# Refining a minibinder against a bacterial DUF35 protein

The starting minibinder covered a patch of β-strands on its target, a bacterial DUF35 domain-containing protein, and reached into the neighbouring loops. This surface mixed aromatic and aliphatic side chains with scattered charges. All structures and effects on binding described here were computed, not measured.

Target sequence: MSLPVVNYLKLPEGEDPYLEGHKCSNCGSIFLGERNVCSNCFSRDTIEAVKLSNTGKLYSYSIVFRSFPGIDVPYISAIVDLDGGGTVKGNLIDCEPDPEKIKFDMPVEVVFDDALGRKDKDGNSYISYFFKPIS

Starting binder, 75 residues: QFNFDNFNEKFNLVFFGNGFGYPITEDMVKRFIKDFGAERVRSALIDLLEEYKSTSDERKKAEILKVLEVVLPFL

Here is the predicted structure of the unmutated complex.
């Protein structure tokens, strides 16, 4: 059985995984967490779940050289503006961790894969999402 | 299109979001200020300064000081 690493990663039975956003119908803002009141315009009961795009552009990144024990370094922590809305943080894979190779606004896609061997206590696997350069 | 005030989300992700002390680069700061304007960034720094003065969380204080030190030179 595979579990999502985060609540906004949806694993529908018999369908492709996707990231879920929460869009305000009053102002158009998109958030990753559920809420009853829009954090941007403060409208009540205007929030709807939407599927986020699997493509976007790199907004910002950091190359991480130190992390918790057991986490392989270096890795690229990326902030991505998804096409059509939503800003999401996640790891950029299939890209050298080198500032000369990583460009602001470079096109990326969302990919879904095993969460690097992570298991729960019952042996269930996790599915995560990653960003990957579009070539 | 109006992306509908993603300033607060991006501000927090860029300046506070990694949980480890990797450097906030000059290029990231300059891009952020170009995208949102100096006045909005200055206002956010004033809000951080007020939080610095009112919080008892020493780790949060240190994080706020680091952000102020990195961003102020570009305003």

The binder's first helix lay against target Y59, I79, T87 and K89, and its second against target Y59, F104 and D105. Between them, a short binder strand met target S62, V64 and F68. Each candidate was made from, and compared with, the parent sequence, meaning the best design up to that point.

## Candidate 1: K10R/R31H

With K10R/R31H, the modelled complex seemed much more loosely bound. In the parent, K10 on the first helix formed a salt bridge with target D81. R31 on the second formed one with target D105, lay against target Y59 and F104, and hydrogen-bonded to the Y59 backbone. Histidine is shorter and usually neutral, so it may have failed to replace arginine, but the candidate had no reliable pose to show this.

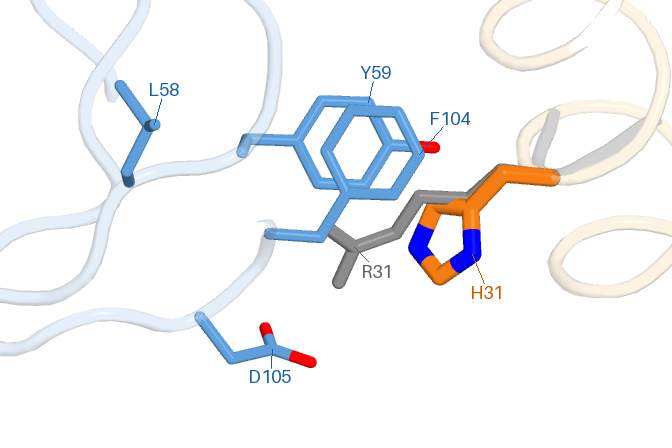
R31H, overlaid on the parent's pose near target Y59, F104 and D105, with the old side chain gray, the new one orange and target residues blue. The close-ups each come from a single predicted structure, whose polar contacts are dashed; a bond that most other predictions lack is treated as absent in the text.

## Candidate 2: P23L/L68I

Between P23L/L68I and the parent sequence, the predicted binding advantage went to the candidate. In the binder's strand, P23 had only grazed target S62, whereas L23 hydrogen-bonded to it through the backbone. Proline lacks an amide hydrogen, so replacing it plausibly freed the strand to bond. Binder F20 and M28 also gained packing, though Y22 left target V64. Position 68, in the fourth helix, made no lasting target contact either way. Both substitutions were carried forward.

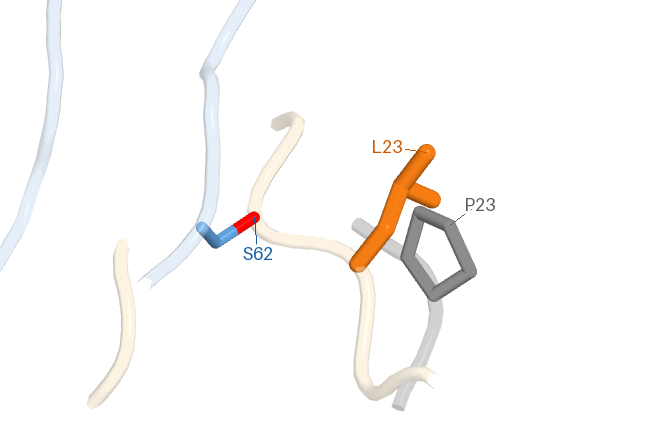
P23L beside target S62.

## Candidate 3: Y22F/R31K

The Y22F/R31K candidate was predicted to bind less strongly than the parent. On the strand, F22 packed against target S62 and S77 just as tyrosine had. K31 kept the salt bridge to target D105 but lost the hydrogen bond to the target Y59 backbone, perhaps because lysine's single amino group bridges partners less readily than arginine's broad tip. Binder F4 and M28 also lost some packing.

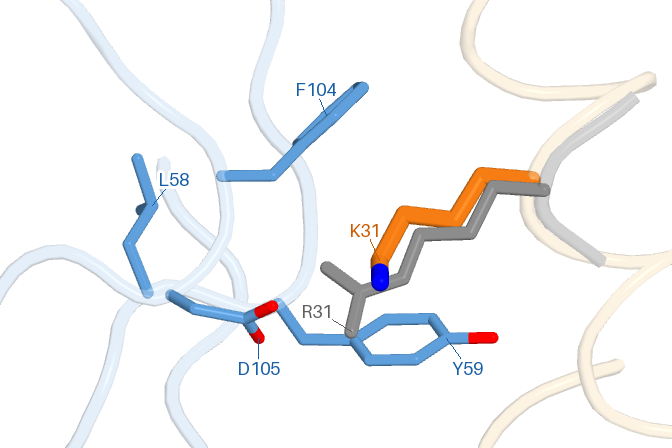
R31K near target Y59, F104 and D105.

## Candidate 4: F4L/R31M

F4L/R31M made the computed complex look far more loosely bound. Binder F4, in the first helix, had rested on target S29 and N40, and leucine offered a smaller surface. Methionine could mimic the hydrocarbon stem of R31 but not its charge. Without a trustworthy pose, neither explanation could be checked.

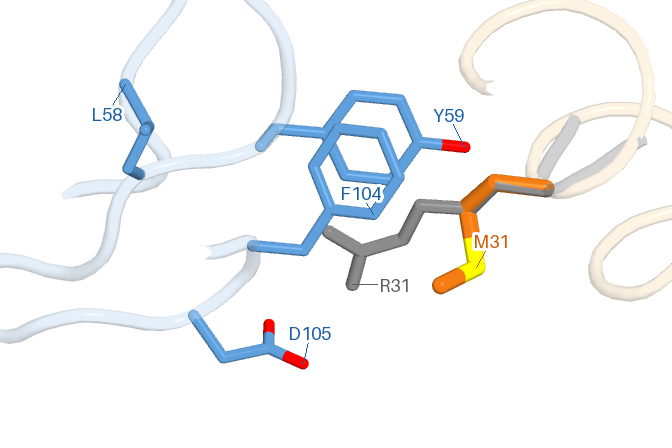
R31M, overlaid on the parent's pose near target Y59, F104 and D105.

## Candidate 5: Q1M/L13R

For Q1M/L13R, predicted binding favored the parent. L13, in the first helix, had packed against target I79, T87 and K89. Arginine added a hydrogen bond to the target T87 backbone but stopped packing on K89, possibly because like charges repel. The terminal residue lost its faint contact with target C24 and G28, and binder F4 came away from target S29 and N40.

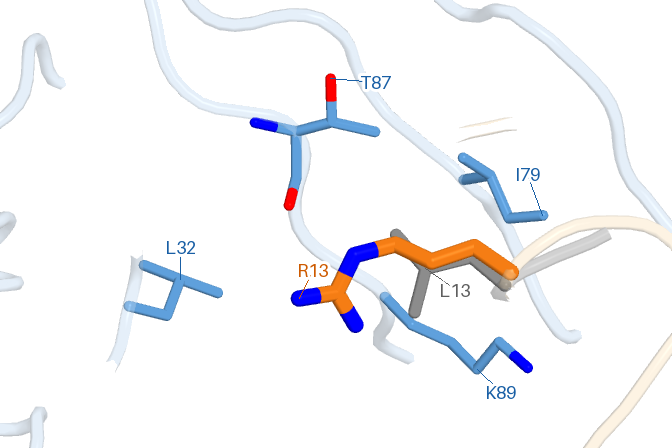
L13R among target I79, T87 and K89.

## Candidate 6: F4Y/F32L

The F4Y/F32L candidate bound far less strongly than the parent in the prediction. Y4 did not hold phenylalanine's contacts with target S29 and N40. In the second helix, L32 still touched target Y59, but without an aromatic ring. Binder V14 also lost contact with that tyrosine, and Y22 with target S77, suggesting that the loosening had spread.

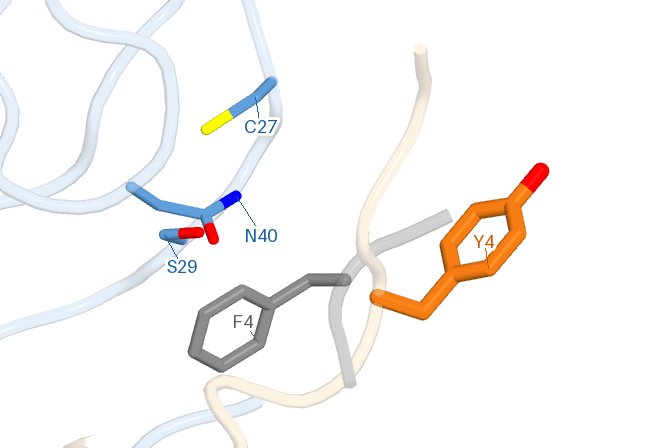
F4Y near target C27, S29 and N40.

## Candidate 7: Y22Q/M28W

With Y22Q/M28W, the predicted association was much looser. Glutamine removed the ring that had lain on target S62 and S77. Tryptophan put a large, rigid group into the second helix, where flexible M28 had fitted against target S60 and F104. Crowding was plausible, but no dependable pose emerged.

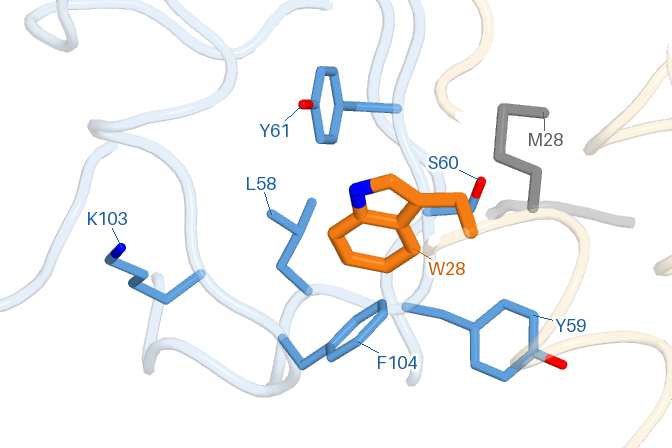
M28W near target S60, Y61 and F104.

## Candidate 8: V14A/N18W

Set against V14A/N18W, the parent had a large advantage in computed binding. V14, in the first helix, had packed on target Y59 and I79, while loop residue N18 had hydrogen-bonded to target K89. The substitutions shrank a hydrophobic contact and replaced a small polar group with a bulky ring. Either could have mattered, as the candidate's placement was uncertain.

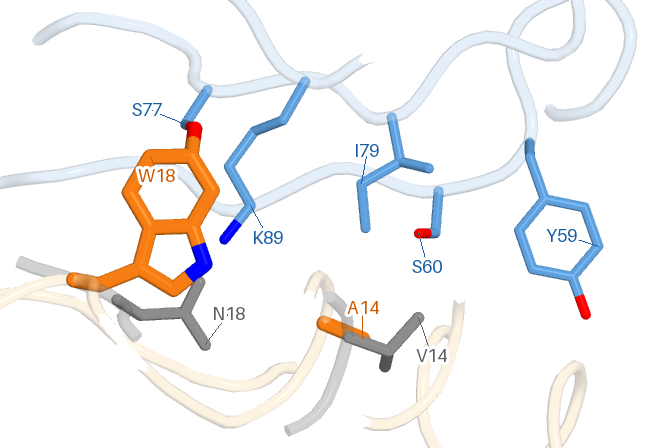
V14A/N18W near target Y59, I79 and K89.

## Candidate 9: F2K/T25P

The F2K/T25P candidate was expected to bind more strongly than the parent. T25, in the loop before the second helix, had made no stable target contact, whereas P25 packed against target Y61 and P99. Proline sits well against aromatic rings and may also have stiffened the loop. Near the terminus, K2 only brushed target C27, on which phenylalanine had packed.

Hydrogen bonds appeared from binder F16 to target K89, N18 to target S62, and F20 to the target R66 backbone. Binder L23 lost its bond to target S62, and Y22 its packing on target S77. Both substitutions entered the parent sequence.

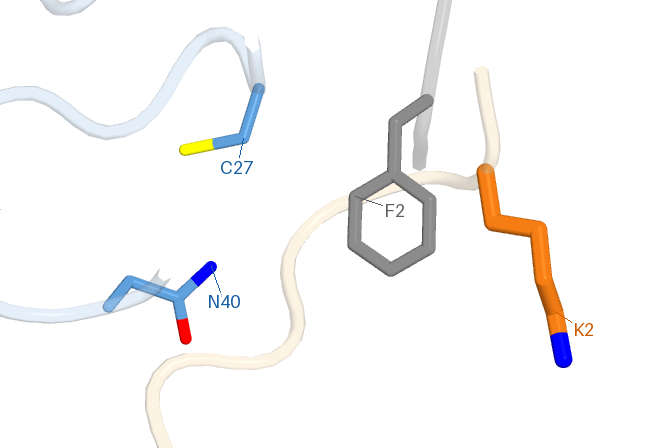
F2K near target C27 and N40.

## Candidate 10: Q1L/R31K

Q1L/R31K left the modelled complex much more loosely bound. K31 packed on target Y59 and F104 but made neither the backbone hydrogen bond to Y59 nor the salt bridge to target D105. Position 1 gave up only a glancing touch on target C27 and G28, so the lysine was the likelier cause.

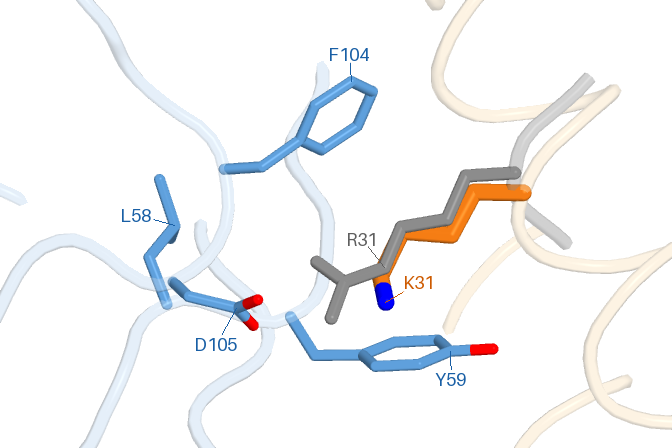
R31K beside target Y59, F104 and D105.

## Candidate 11: P25V/M28Y

Between P25V/M28Y and the parent, predicted binding strongly favored the parent. V25 hardly reached target Y61 and lost target P99. Y28 kept methionine's contacts, added target Y59 and hydrogen-bonded to the target F104 backbone, while binder N6 bonded to target T87. These additions did not translate into a gain, perhaps because of the lost proline packing or strain from the larger ring.

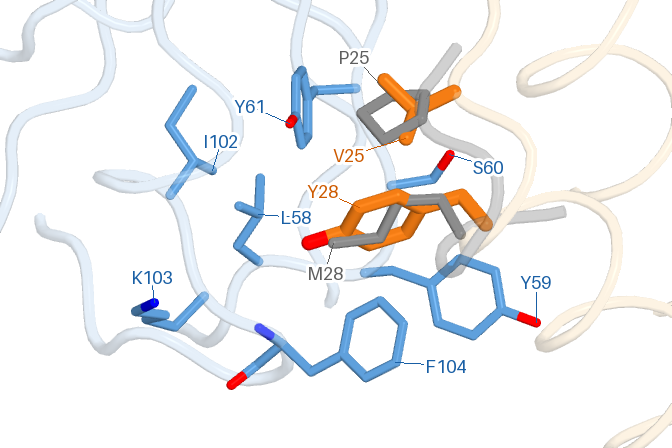
P25V/M28Y near target Y59, S60, Y61 and F104.

## Candidate 12: R31K/R42K

The R31K/R42K candidate was computed to bind much less strongly than the parent. K31 again packed on target Y59 and F104 without arginine's polar bonds. Position 42, in the third helix, had no persistent target contact before or after, which pointed to position 31 as the probable cause in this parent.

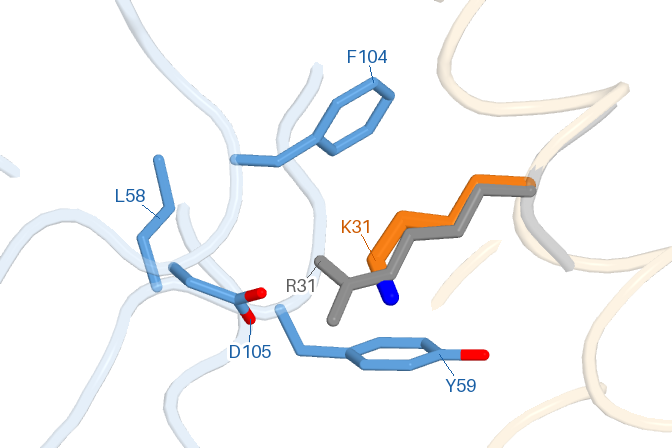
R31K with target L58, Y59, F104 and D105.

## Candidate 13: D27E/M28A

With D27E/M28A, the predicted complex seemed more tightly bound. Both positions lay in the second helix. E27 packed on target F104 as aspartate had, and A28 kept that contact while giving up target S60 and Y61. The contacts alone did not explain the gain. A smaller residue may have let the helix settle closer, and glutamate generally suits helices better than aspartate. Both substitutions were kept.

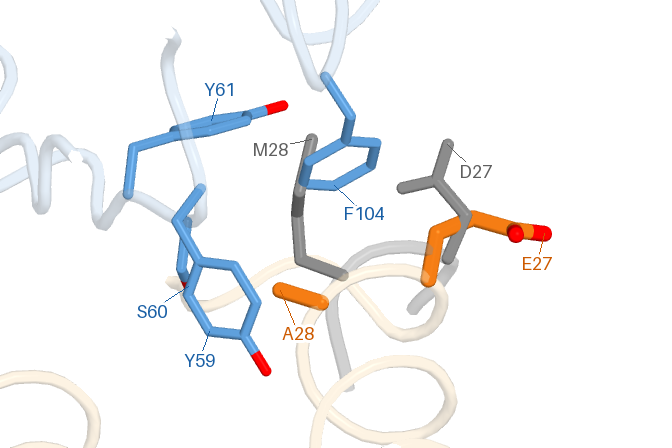
D27E/M28A near target S60, Y61 and F104.

## Candidate 14: N3H/R31K

N3H/R31K against the parent was roughly a tie in predicted binding. In the first helix, H3 lost asparagine's slight touch on target N40. K31 again lacked the polar bonds to target Y59 and D105. Binder V14 also left target S60, and F20 lost its hydrogen bonds to target R66. These losses did not account for a tie, so arginine's value may have depended on the surrounding sequence. The parent was retained.

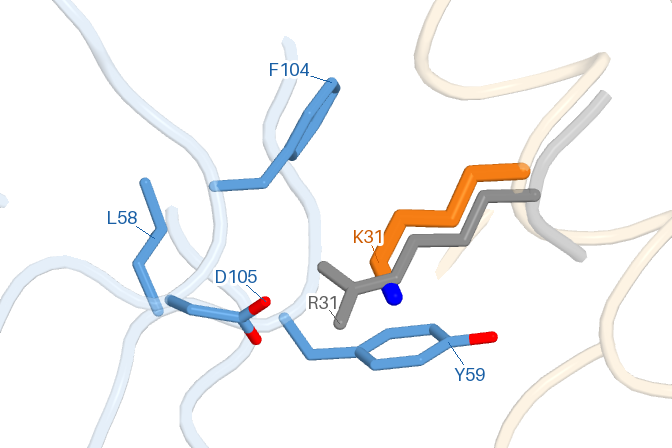
R31K against target Y59, F104 and D105.

## Candidate 15: D5Q/Y22E

The D5Q/Y22E candidate bound less strongly than the parent, according to the model. Q5, in the first helix, gained packing on target S39 and N40 where aspartate had none. E22 kept tyrosine's contact with target V64 and added packing and a hydrogen bond at target S62. However, binder N18 lost its own bond to S62, and F20 its bonds to target R66. Glutamate may have competed for the serine and unsettled the strand.

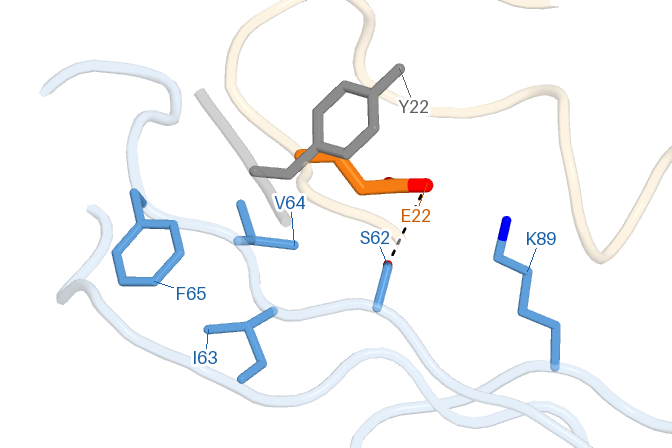
Y22E near target S62, V64 and K89.

## Candidate 16: N3Q/F4V

With N3Q/F4V, the computed complex seemed about as tightly bound as before. Position 3 exchanged a light touch on target N40 for one on target C27. F4 by now only skimmed target S39 and N40, and V4 likewise skimmed S29 and N40. This end of the first helix apparently contributed little in this parent, which stayed unchanged.

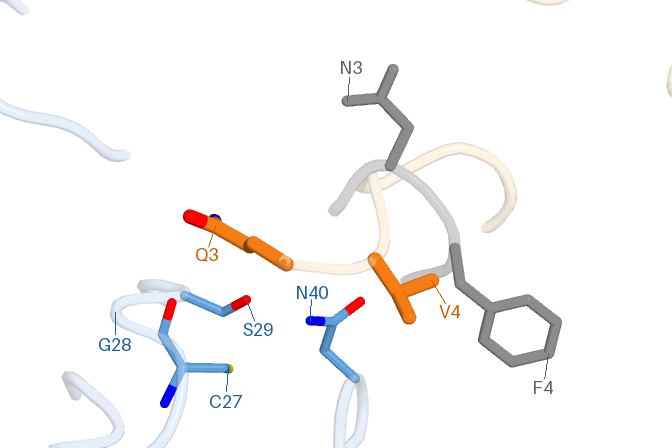
N3Q/F4V near target C27, S29 and N40, with the parent overlaid on the candidate's pose.

## The resulting design

Candidate 13 was the best overall, carrying F2K/P23L/T25P/D27E/M28A/L68I. It was predicted to bind far better than the starting design, with a confidently modelled interface.

Final binder: QKNFDNFNEKFNLVFFGNGFGYLIPEEAVKRFIKDFGAERVRSALIDLLEEYKSTSDERKKAEILKVIEVVLPFL

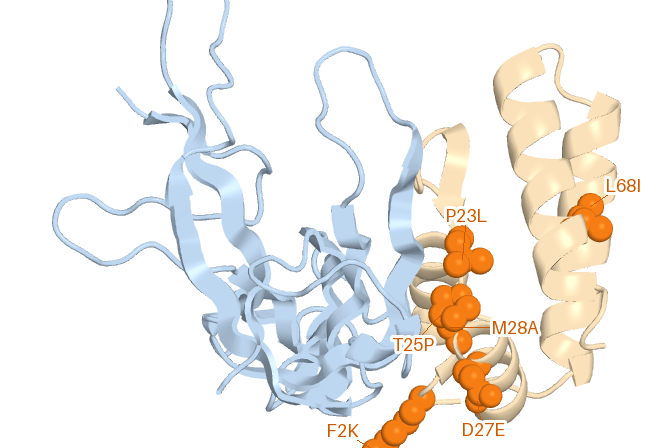
The final complex, with the target pale blue, the binder pale orange and side chains that differ from the start as orange spheres.

## What this target wants from a binder

Substitutions came in pairs, so preferences at single positions remain inferences. The predictions favored surrounding target Y59 with binder K10, V14, R31, F32 and D35, and keeping hydrophobic L13 and V14 against target I79. Complementary charges edged this patch: binder E9 with target R35, K10 with target D81, and R31 with target D105. Arginine was the safest choice at 31, although lysine was tolerated in one candidate.

They also favored a binder strand whose backbone, at F20, G21 and L23, paired with target I63, F65 and R66. Small, polar N18 bonded to target S62 and K89, and no candidate that replaced Y22 improved. Proline appeared to suit binder position 25, against target Y61, but not position 23 within the strand. Beside target F104, the preferred pair was E27 with a small A28.

The predictions argued against large aromatics at binder positions 18 and 28, a positive charge at 13, and smaller side chains at 14 and 32. The binder's first few residues seemed to matter little in the final design, and extra contacts were no sure gain when existing packing or backbone bonds were lost alongside them.